Side-chain recognition between a minibinder and an acyl-CoA thioesterase

The starting design was a 71-residue minibinder, modelled against a strand-rich surface of an acyl-CoA thioesterase from an unclassified Actinoplanes. All structures and effects described here came from computed models and their interface scores, with no experimental measurement.

Target sequence: MEAAVSYGSIEHPVVFYDDLDTMGMVYASHYFTLVDRASADFWARHGILPSHPDAIHLIRAQSISYHAPIRETGPLRVRLWLDRIGRTSSAYGFEIRSGNGRILHADGHRTTVRVSLATGRPAPWTAQARQGAQEILKPGAEQHQPA

Starting binder sequence: GYDVRVTLDYKDADGNVLDRDVFDMRAPSPPVVTPDGAVEDSNGNAVMQFYHVFDDDDIESRVPTVEITRS

Modelled complex:
Amino acid sequence: MEAAVSYGSIEHPVVFYDDLDTMGMVYASHYFTLVDRASADFWARHGILPSHPDAIHLIRAQSISYHAPIRETGPLRVRLWLDRIGRTSSAYGFEIRSGNGRILHADGHRTTVRVSLATGRPAPWTAQARQGAQEILKPGAEQHQPA
Amino acid sequence: GYDVRVTLDYKDADGNVLDRDVFDMRAPSPPVVTPDGAVEDSNGNAVMQFYHVFDDDDIESRVPTVEITRS
């Protein structure tokens, strides 16, 4: 029997030399940047580029647990999934693993709020974004039903 | 270690919860919690932080509840 991991996407953001500190390790703050890069890659595949109105999701809160320092350059494996789709908000989970998957570097969560470009205020998910989100929605996750 | 749950309630002026964030974390060392609900364990291995990201038209406050269980 195979219980395939069917939720989330695995993106491969790249660690560049300037992500490393003087000890050869990725700066702690750059772990969130790696999640940013992974998220951008996922949404770009769904036609939601940074200039798209649906790309305006601001981070409301986030957490991270650091397990092992990233000491490598090159692509990592970042799994990104949705724990919840709210009316204007979302809750993501993420894992950051080494490129070969053998090392769990970090895991955490991130909540965001979609903001309307026109008003600068929180706004409901668009239909396009909700459709893309279905690919990474964790089975059984709560999602707000649109009117 | 420590199991930490941070609940952030986003309330209107009447105290109704309009939205909620829940963060569950494992902290290998004792957590430190700020008055506004941010969390970092004493060695910096588990961190929760938040941003000023919302328009306050309907949301008047963000109210943290932090639950810590040693395990």

The binder's fifth strand and flanking loops ran alongside a target strand, with Asn45, Val47, Gln49 and Tyr51 forming backbone hydrogen bonds to the target's Tyr66, Ile64, Gln62 and Arg60, respectively. From the binder's second strand, Phe23 and Met25 lay against the same stretch, while Asp19 and Asp21 formed salt bridges with the target's Arg60 and Arg84. The binder's Tyr10, on the first strand, also met Arg60, and its Val53 and Asp57 made contacts from a loop.

The first step, Y10H, ranked far worse than the starting design. The binder's Tyr10 had both rested against the target's Arg60 and hydrogen-bonded to it. Histidine kept the packing but lost the bond, probably for lack of reach. A new salt bridge from the binder's Asp55 to Arg60 did not compensate.

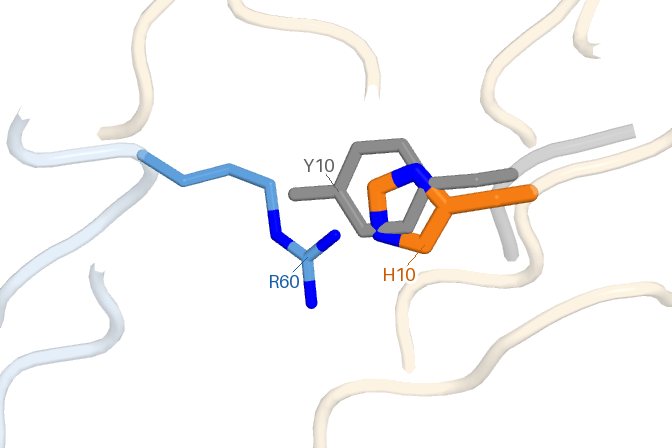
Y10H beside the target's Arg60, with the old side chain in gray, the new one in orange and target residues in blue. The close-ups each come from a single predicted structure, whose polar contacts are dashed; the description keeps to bonds found in a majority of the models.

Y10E/N45W was inferior to the starting design by the score. Glutamate traded the tyrosine's hydrogen bond for a salt bridge to the target's Arg60. Trp45 kept its backbone bond and added packing against the target's Tyr66 and His67, while the binder's Asp21 lost its hydrogen bond to the target's Thr111. The new contacts brought no net benefit, though neither edit could be blamed individually.

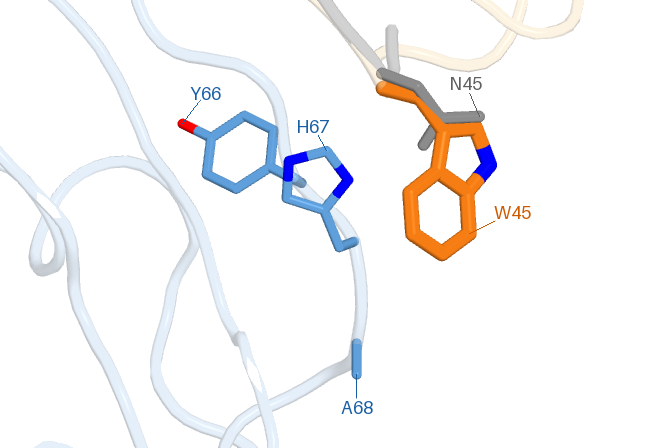
N45W with the target's Tyr66, His67 and Ala68.

M48F/Q49K, in the fifth strand, ranked better and became the best design so far. Met48 had touched only the target's Ser63, whereas the broad phenylalanine ring also covered Ala61 and Gln62. Lys49 preserved the backbone bond to Gln62 and reached the target's helical Phe32, and the binder's Ala46 took over from Asn45 in bonding to Tyr66. Wider packing plausibly helped, but the credit belonged to the pair.

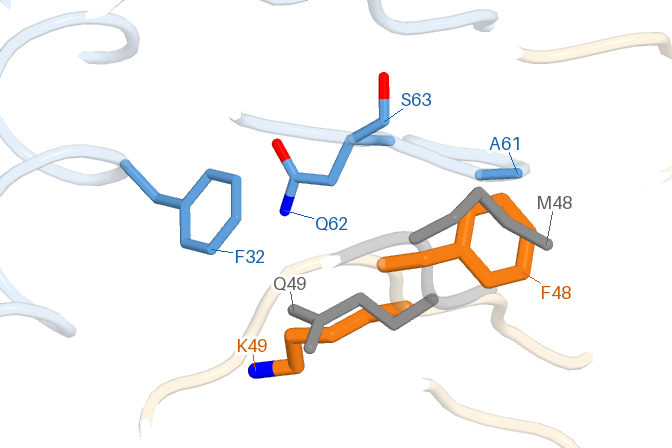
M48F/Q49K with the target's Phe32, Ala61, Gln62 and Ser63.

With F48I/Y51P, the design ranked worse. Isoleucine touched only the target's Ser63. Proline, in the loop after the fifth strand, lost both of Tyr51's hydrogen bonds, one to the backbone of the target's Arg60 and one to Gln62. Having neither a backbone NH nor a hydroxyl, it probably suited this position poorly, although the smaller residue at 48 may have contributed.

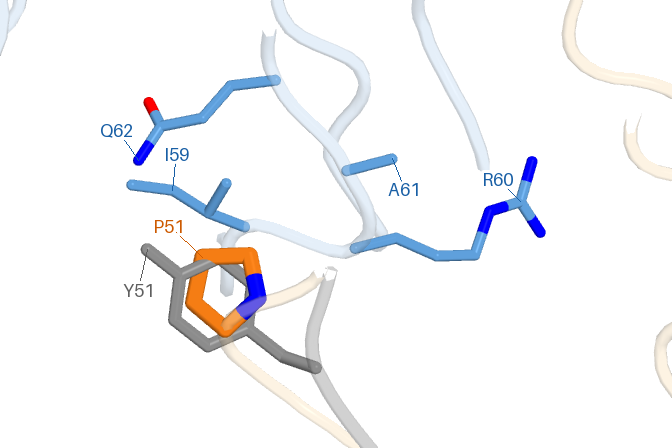
Y51P with the target's Ile59, Arg60, Ala61 and Gln62.

The next step, D41Y/V53A, was far inferior by the score. Loop position 41 made no lasting target contact with either residue. Val53, however, had nestled among the target's Leu58, Arg60 and Val113, and alanine only grazed Ile59 and Arg60. Lost hydrophobic packing was the likelier cause, though an indirect effect of Tyr41 remained possible.

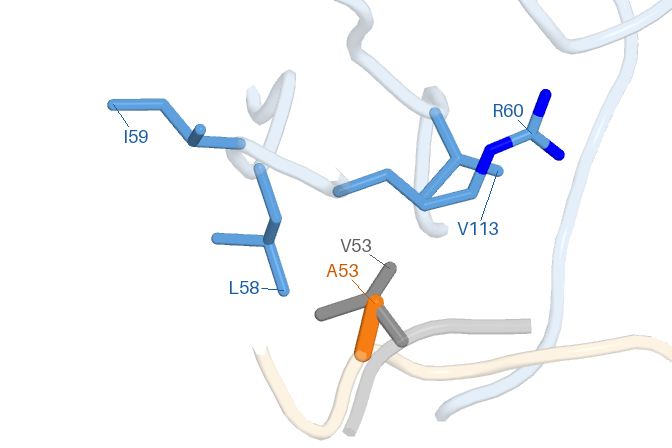
V53A with the target's Leu58, Ile59, Arg60 and Val113.

M25L/F48V ranked about level with the best design so far and was not kept. Leu25 gave up methionine's packing on the target's Ser63, and Val48 retained only Ser63 of the ring's three partners. Meanwhile, the binder's Asp19 regained links to the target's Arg84 and Ser89, which may have offset those losses. A large ring at 48 was evidently not essential.

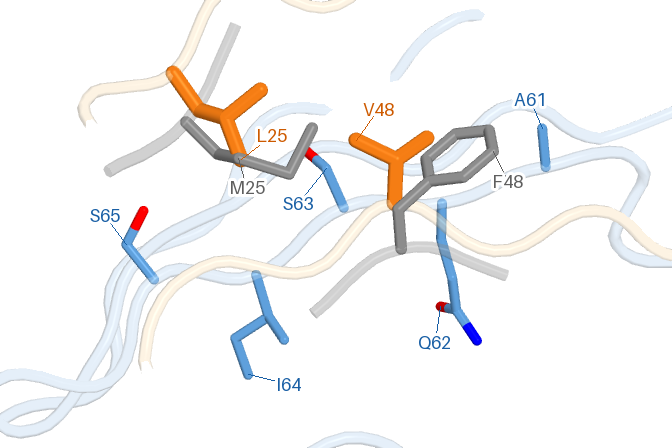
M25L/F48V with the target's strand from Ala61 to Ser65.

A46G on its own ranked far worse. The binder's Ala46, in the loop entering the fifth strand, had made a backbone hydrogen bond to the target's Tyr66; glycine merely brushed Ile64 and Tyr66. Glycine can form the same bond, so its greater flexibility may have loosened the loop that positioned it.

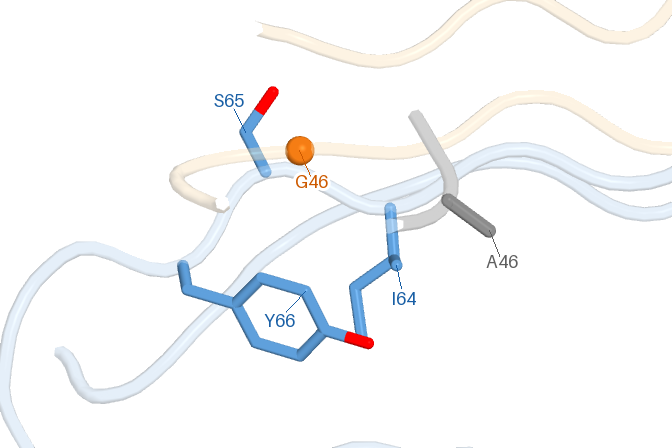
A46G with the target's Ile64, Ser65 and Tyr66, the old binder laid onto the new pose.

F50P proved superior by the score and was carried forward with M48F/Q49K. Phe50 had packed against the target's Ala61, while proline made only glancing contact there and at Arg60. The gains lay elsewhere: the binder's Val47, Tyr51 and Asp55 added contacts with the target's Tyr66, Gln62 and Thr88, respectively. Proline may have fixed the end of the fifth strand in a favorable shape. In paired strands, alternate residues point their backbone NH away from the partner, which could explain why proline fitted between the bonded positions 49 and 51.

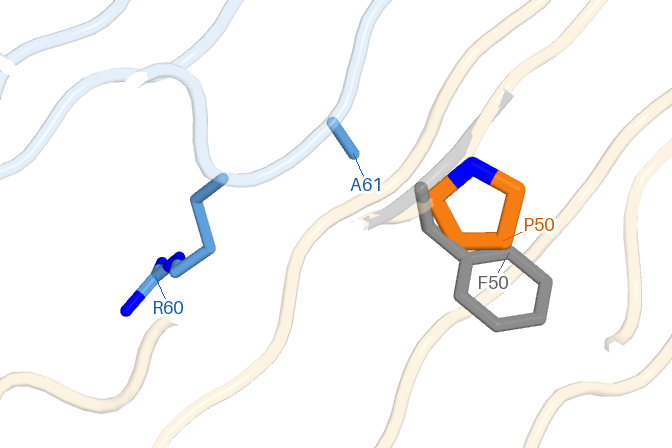
F50P with the target's Arg60 and Ala61.

Y10W/D55L ranked worse than this new best design. Tryptophan still lay against the target's Arg60 but made no hydrogen bond to it. The loop residue Asp55 had formed a salt bridge with Arg60, bonded to Thr88 and packed against Val113 and Pro122 of the target; leucine kept only a faint touch on Pro122. Both edits removed polar partners from Arg60, and either could have caused the decline.

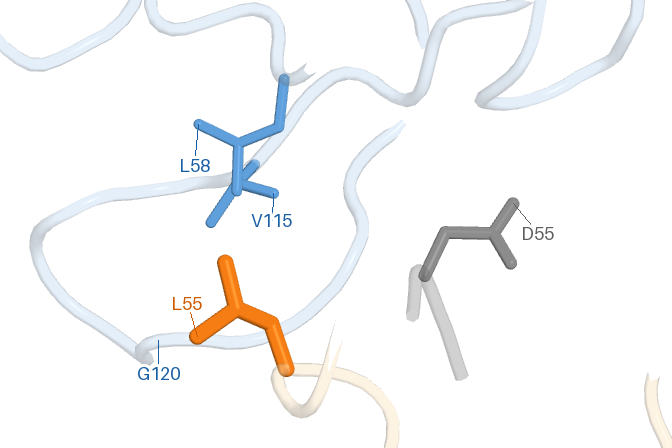
D55L with the target's Leu58, Val115 and Gly120, the old binder laid onto the new pose.

The single edit K49I was inferior by the score. Like lysine, isoleucine packed against the target's Phe32 and held the backbone bond to Gln62, so its own contacts did not explain the result. Small shifts elsewhere may have mattered: the binder's Met25 and Asn45 lost their packing, and the bond to the target's Tyr66 passed from Ala46 back to Asn45.

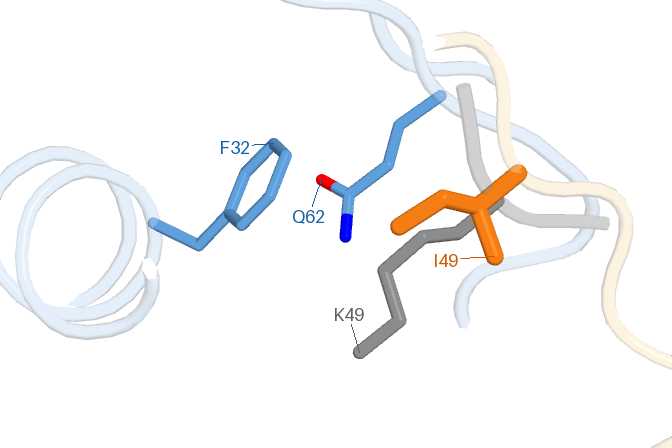
K49I with the target's Phe32 and Gln62.

F23L/A27V, in the second strand, ranked better, and both edits joined the best design so far. Leucine reached the same target residues as phenylalanine, namely Ala61, Gln62, Ser63, His109 and Thr111, while position 27 had no persistent contact before or after. The binder's Asp19 and Arg20 recovered their links to the target's Arg84, and Asp19 its bond to Ser89, although Phe48 and Lys49 lost some packing. Leucine may have let the strand settle more closely, or valine may have stabilized it; the step did not separate the two.

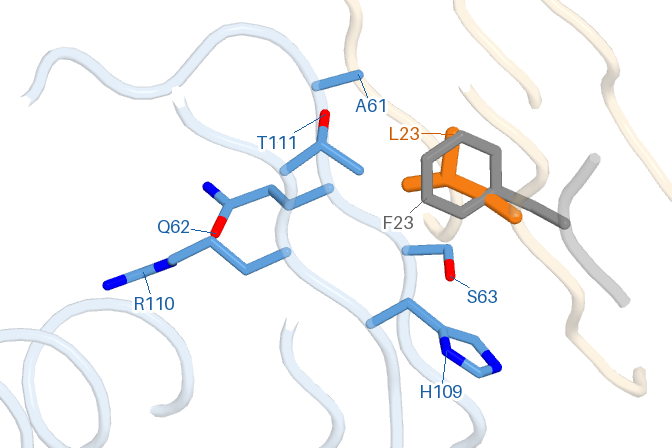
F23L with the target's Ala61, Gln62, Ser63, His109, Arg110 and Thr111.

D19G ranked far worse, and the binder could no longer be placed reliably on the target. Its Asp19 had bridged the target's Arg60 and Arg84 and hydrogen-bonded to Ser89. Glycine removed the carboxylate and probably also weakened the second strand, and either effect could have unsettled the complex.

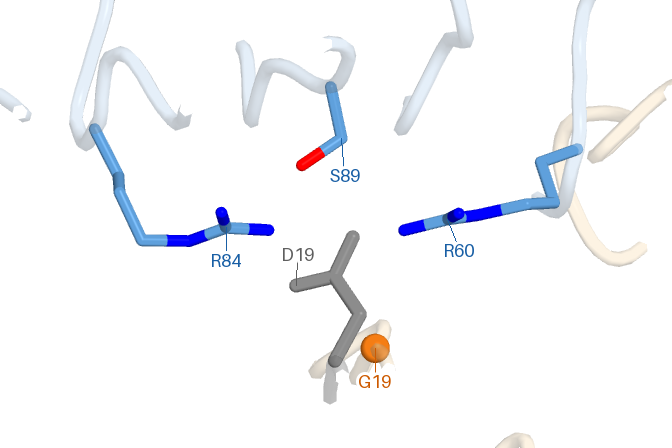
D19G with the target's Arg60, Arg84 and Ser89, the variant laid onto the earlier design's pose.

For L23F/F48N, the result was far inferior by the score, again without a dependable model of the complex. Leu23 and Phe48 had both packed against the target's Ala61. Since earlier designs had accommodated Phe23, suspicion fell mainly on Asn48, a polar amide where only nonpolar side chains had sat before. That edit was not tested alone, however.

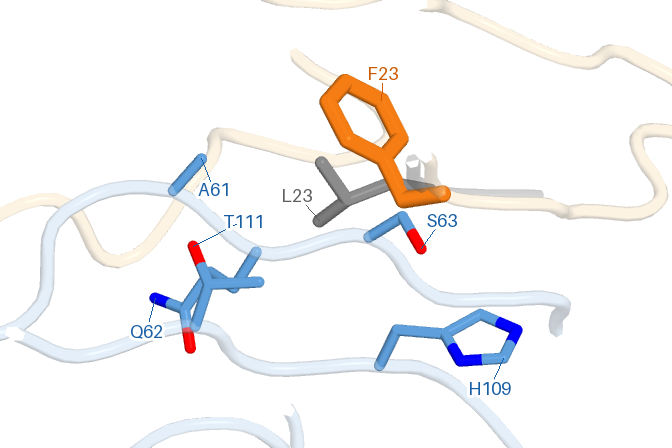
L23F with the target's Ala61, Gln62, Ser63, His109 and Thr111, the variant laid onto the earlier design's pose.

Y10Q/A46I ranked worse. Glutamine stayed against the target's Arg60 without reproducing the tyrosine's hydrogen bond. Ile46 made a backbone bond to the target's Tyr66, which Ala46 by then only skimmed. The loss at position 10 probably outweighed this gain, although the added bulk at 46 may have had its own cost.

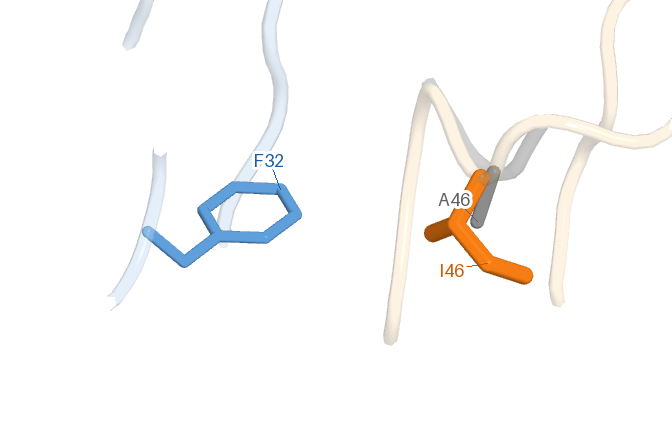
A46I with the target's Phe32.

Y51L was inferior to the best design so far. The binder's Tyr51 had spread across the target's Ile59 through Gln62. Leucine kept the backbone bond to Arg60 but packed only against Ile59 and Gln62, and lost the hydrogen bond to Gln62. The binder's His52 gained contacts while Val53 lost some. Preserving the backbone bond was not enough, suggesting that the ring and hydroxyl contributed too.

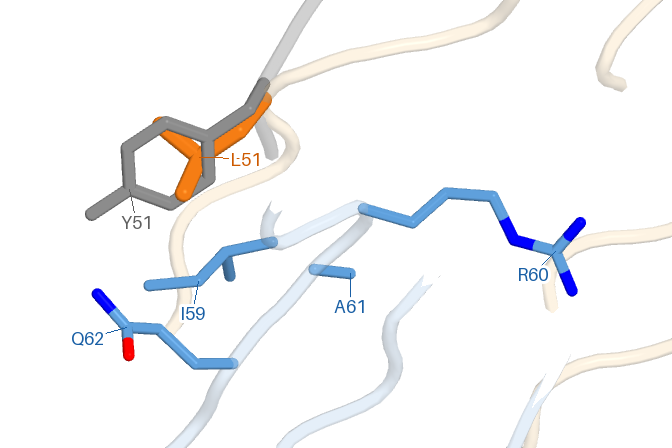
Y51L with the target's Ile59, Arg60, Ala61 and Gln62.

The step Y10N/N45T ranked far worse. The short asparagine scarcely reached the target's Arg60, and Thr45 exchanged packing on the target's helical Ala28 for packing on Tyr66. Given the other replacements of Tyr10, position 10 was the more likely source of the drop, though it was not isolated here.

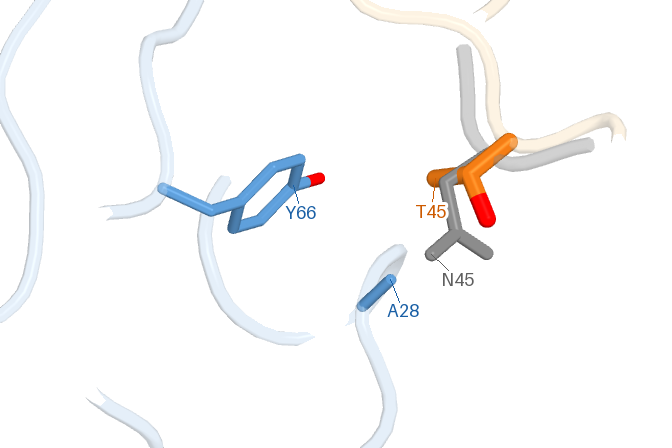
N45T with the target's Ala28 and Tyr66.

The best design overall carried F23L/A27V/M48F/Q49K/F50P. It ranked far better than the starting design, and its interface was predicted with confidence.

Final binder sequence: GYDVRVTLDYKDADGNVLDRDVLDMRVPSPPVVTPDGAVEDSNGNAVFKPYHVFDDDDIESRVPTVEITRS

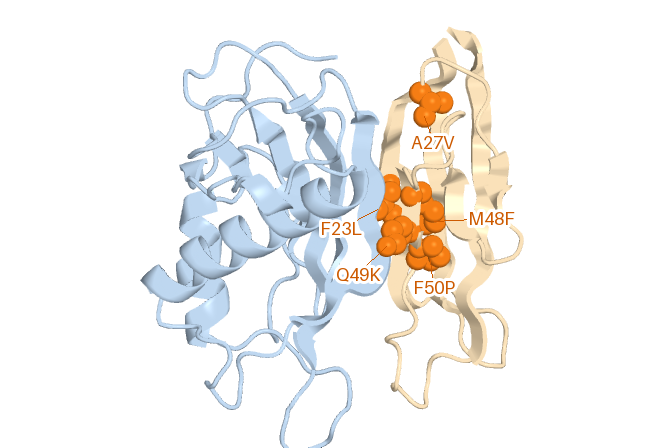
The whole final complex, with the target in pale blue, the binder in pale orange and the side chains that differ from the start as orange spheres.

Taken together, the predictions favored a binder that paired its backbone with the target's strand through positions 47, 49 and 51 and surrounded the target's Arg60 and Arg84 with polar partners. Asp19 and Asp21 supplied the negative charge, and Tyr10 offered a combination of packing and hydrogen bonding that no tested replacement matched. The preferred designs also had tyrosine at 51, valine filling the hydrophobic patch at 53, and nonpolar residues near the target's Ala61 and Ser63, best of all Leu23 (tested with Val27) and Phe48. Lysine was preferred to isoleucine at 49, and proline to phenylalanine at 50. The predictions argued against glycine at 19 or 46 and leucine at 51 and, less directly because of accompanying edits, against proline at 51, a polar residue at 48, a smaller one at 53 or a greasy one in place of Asp55.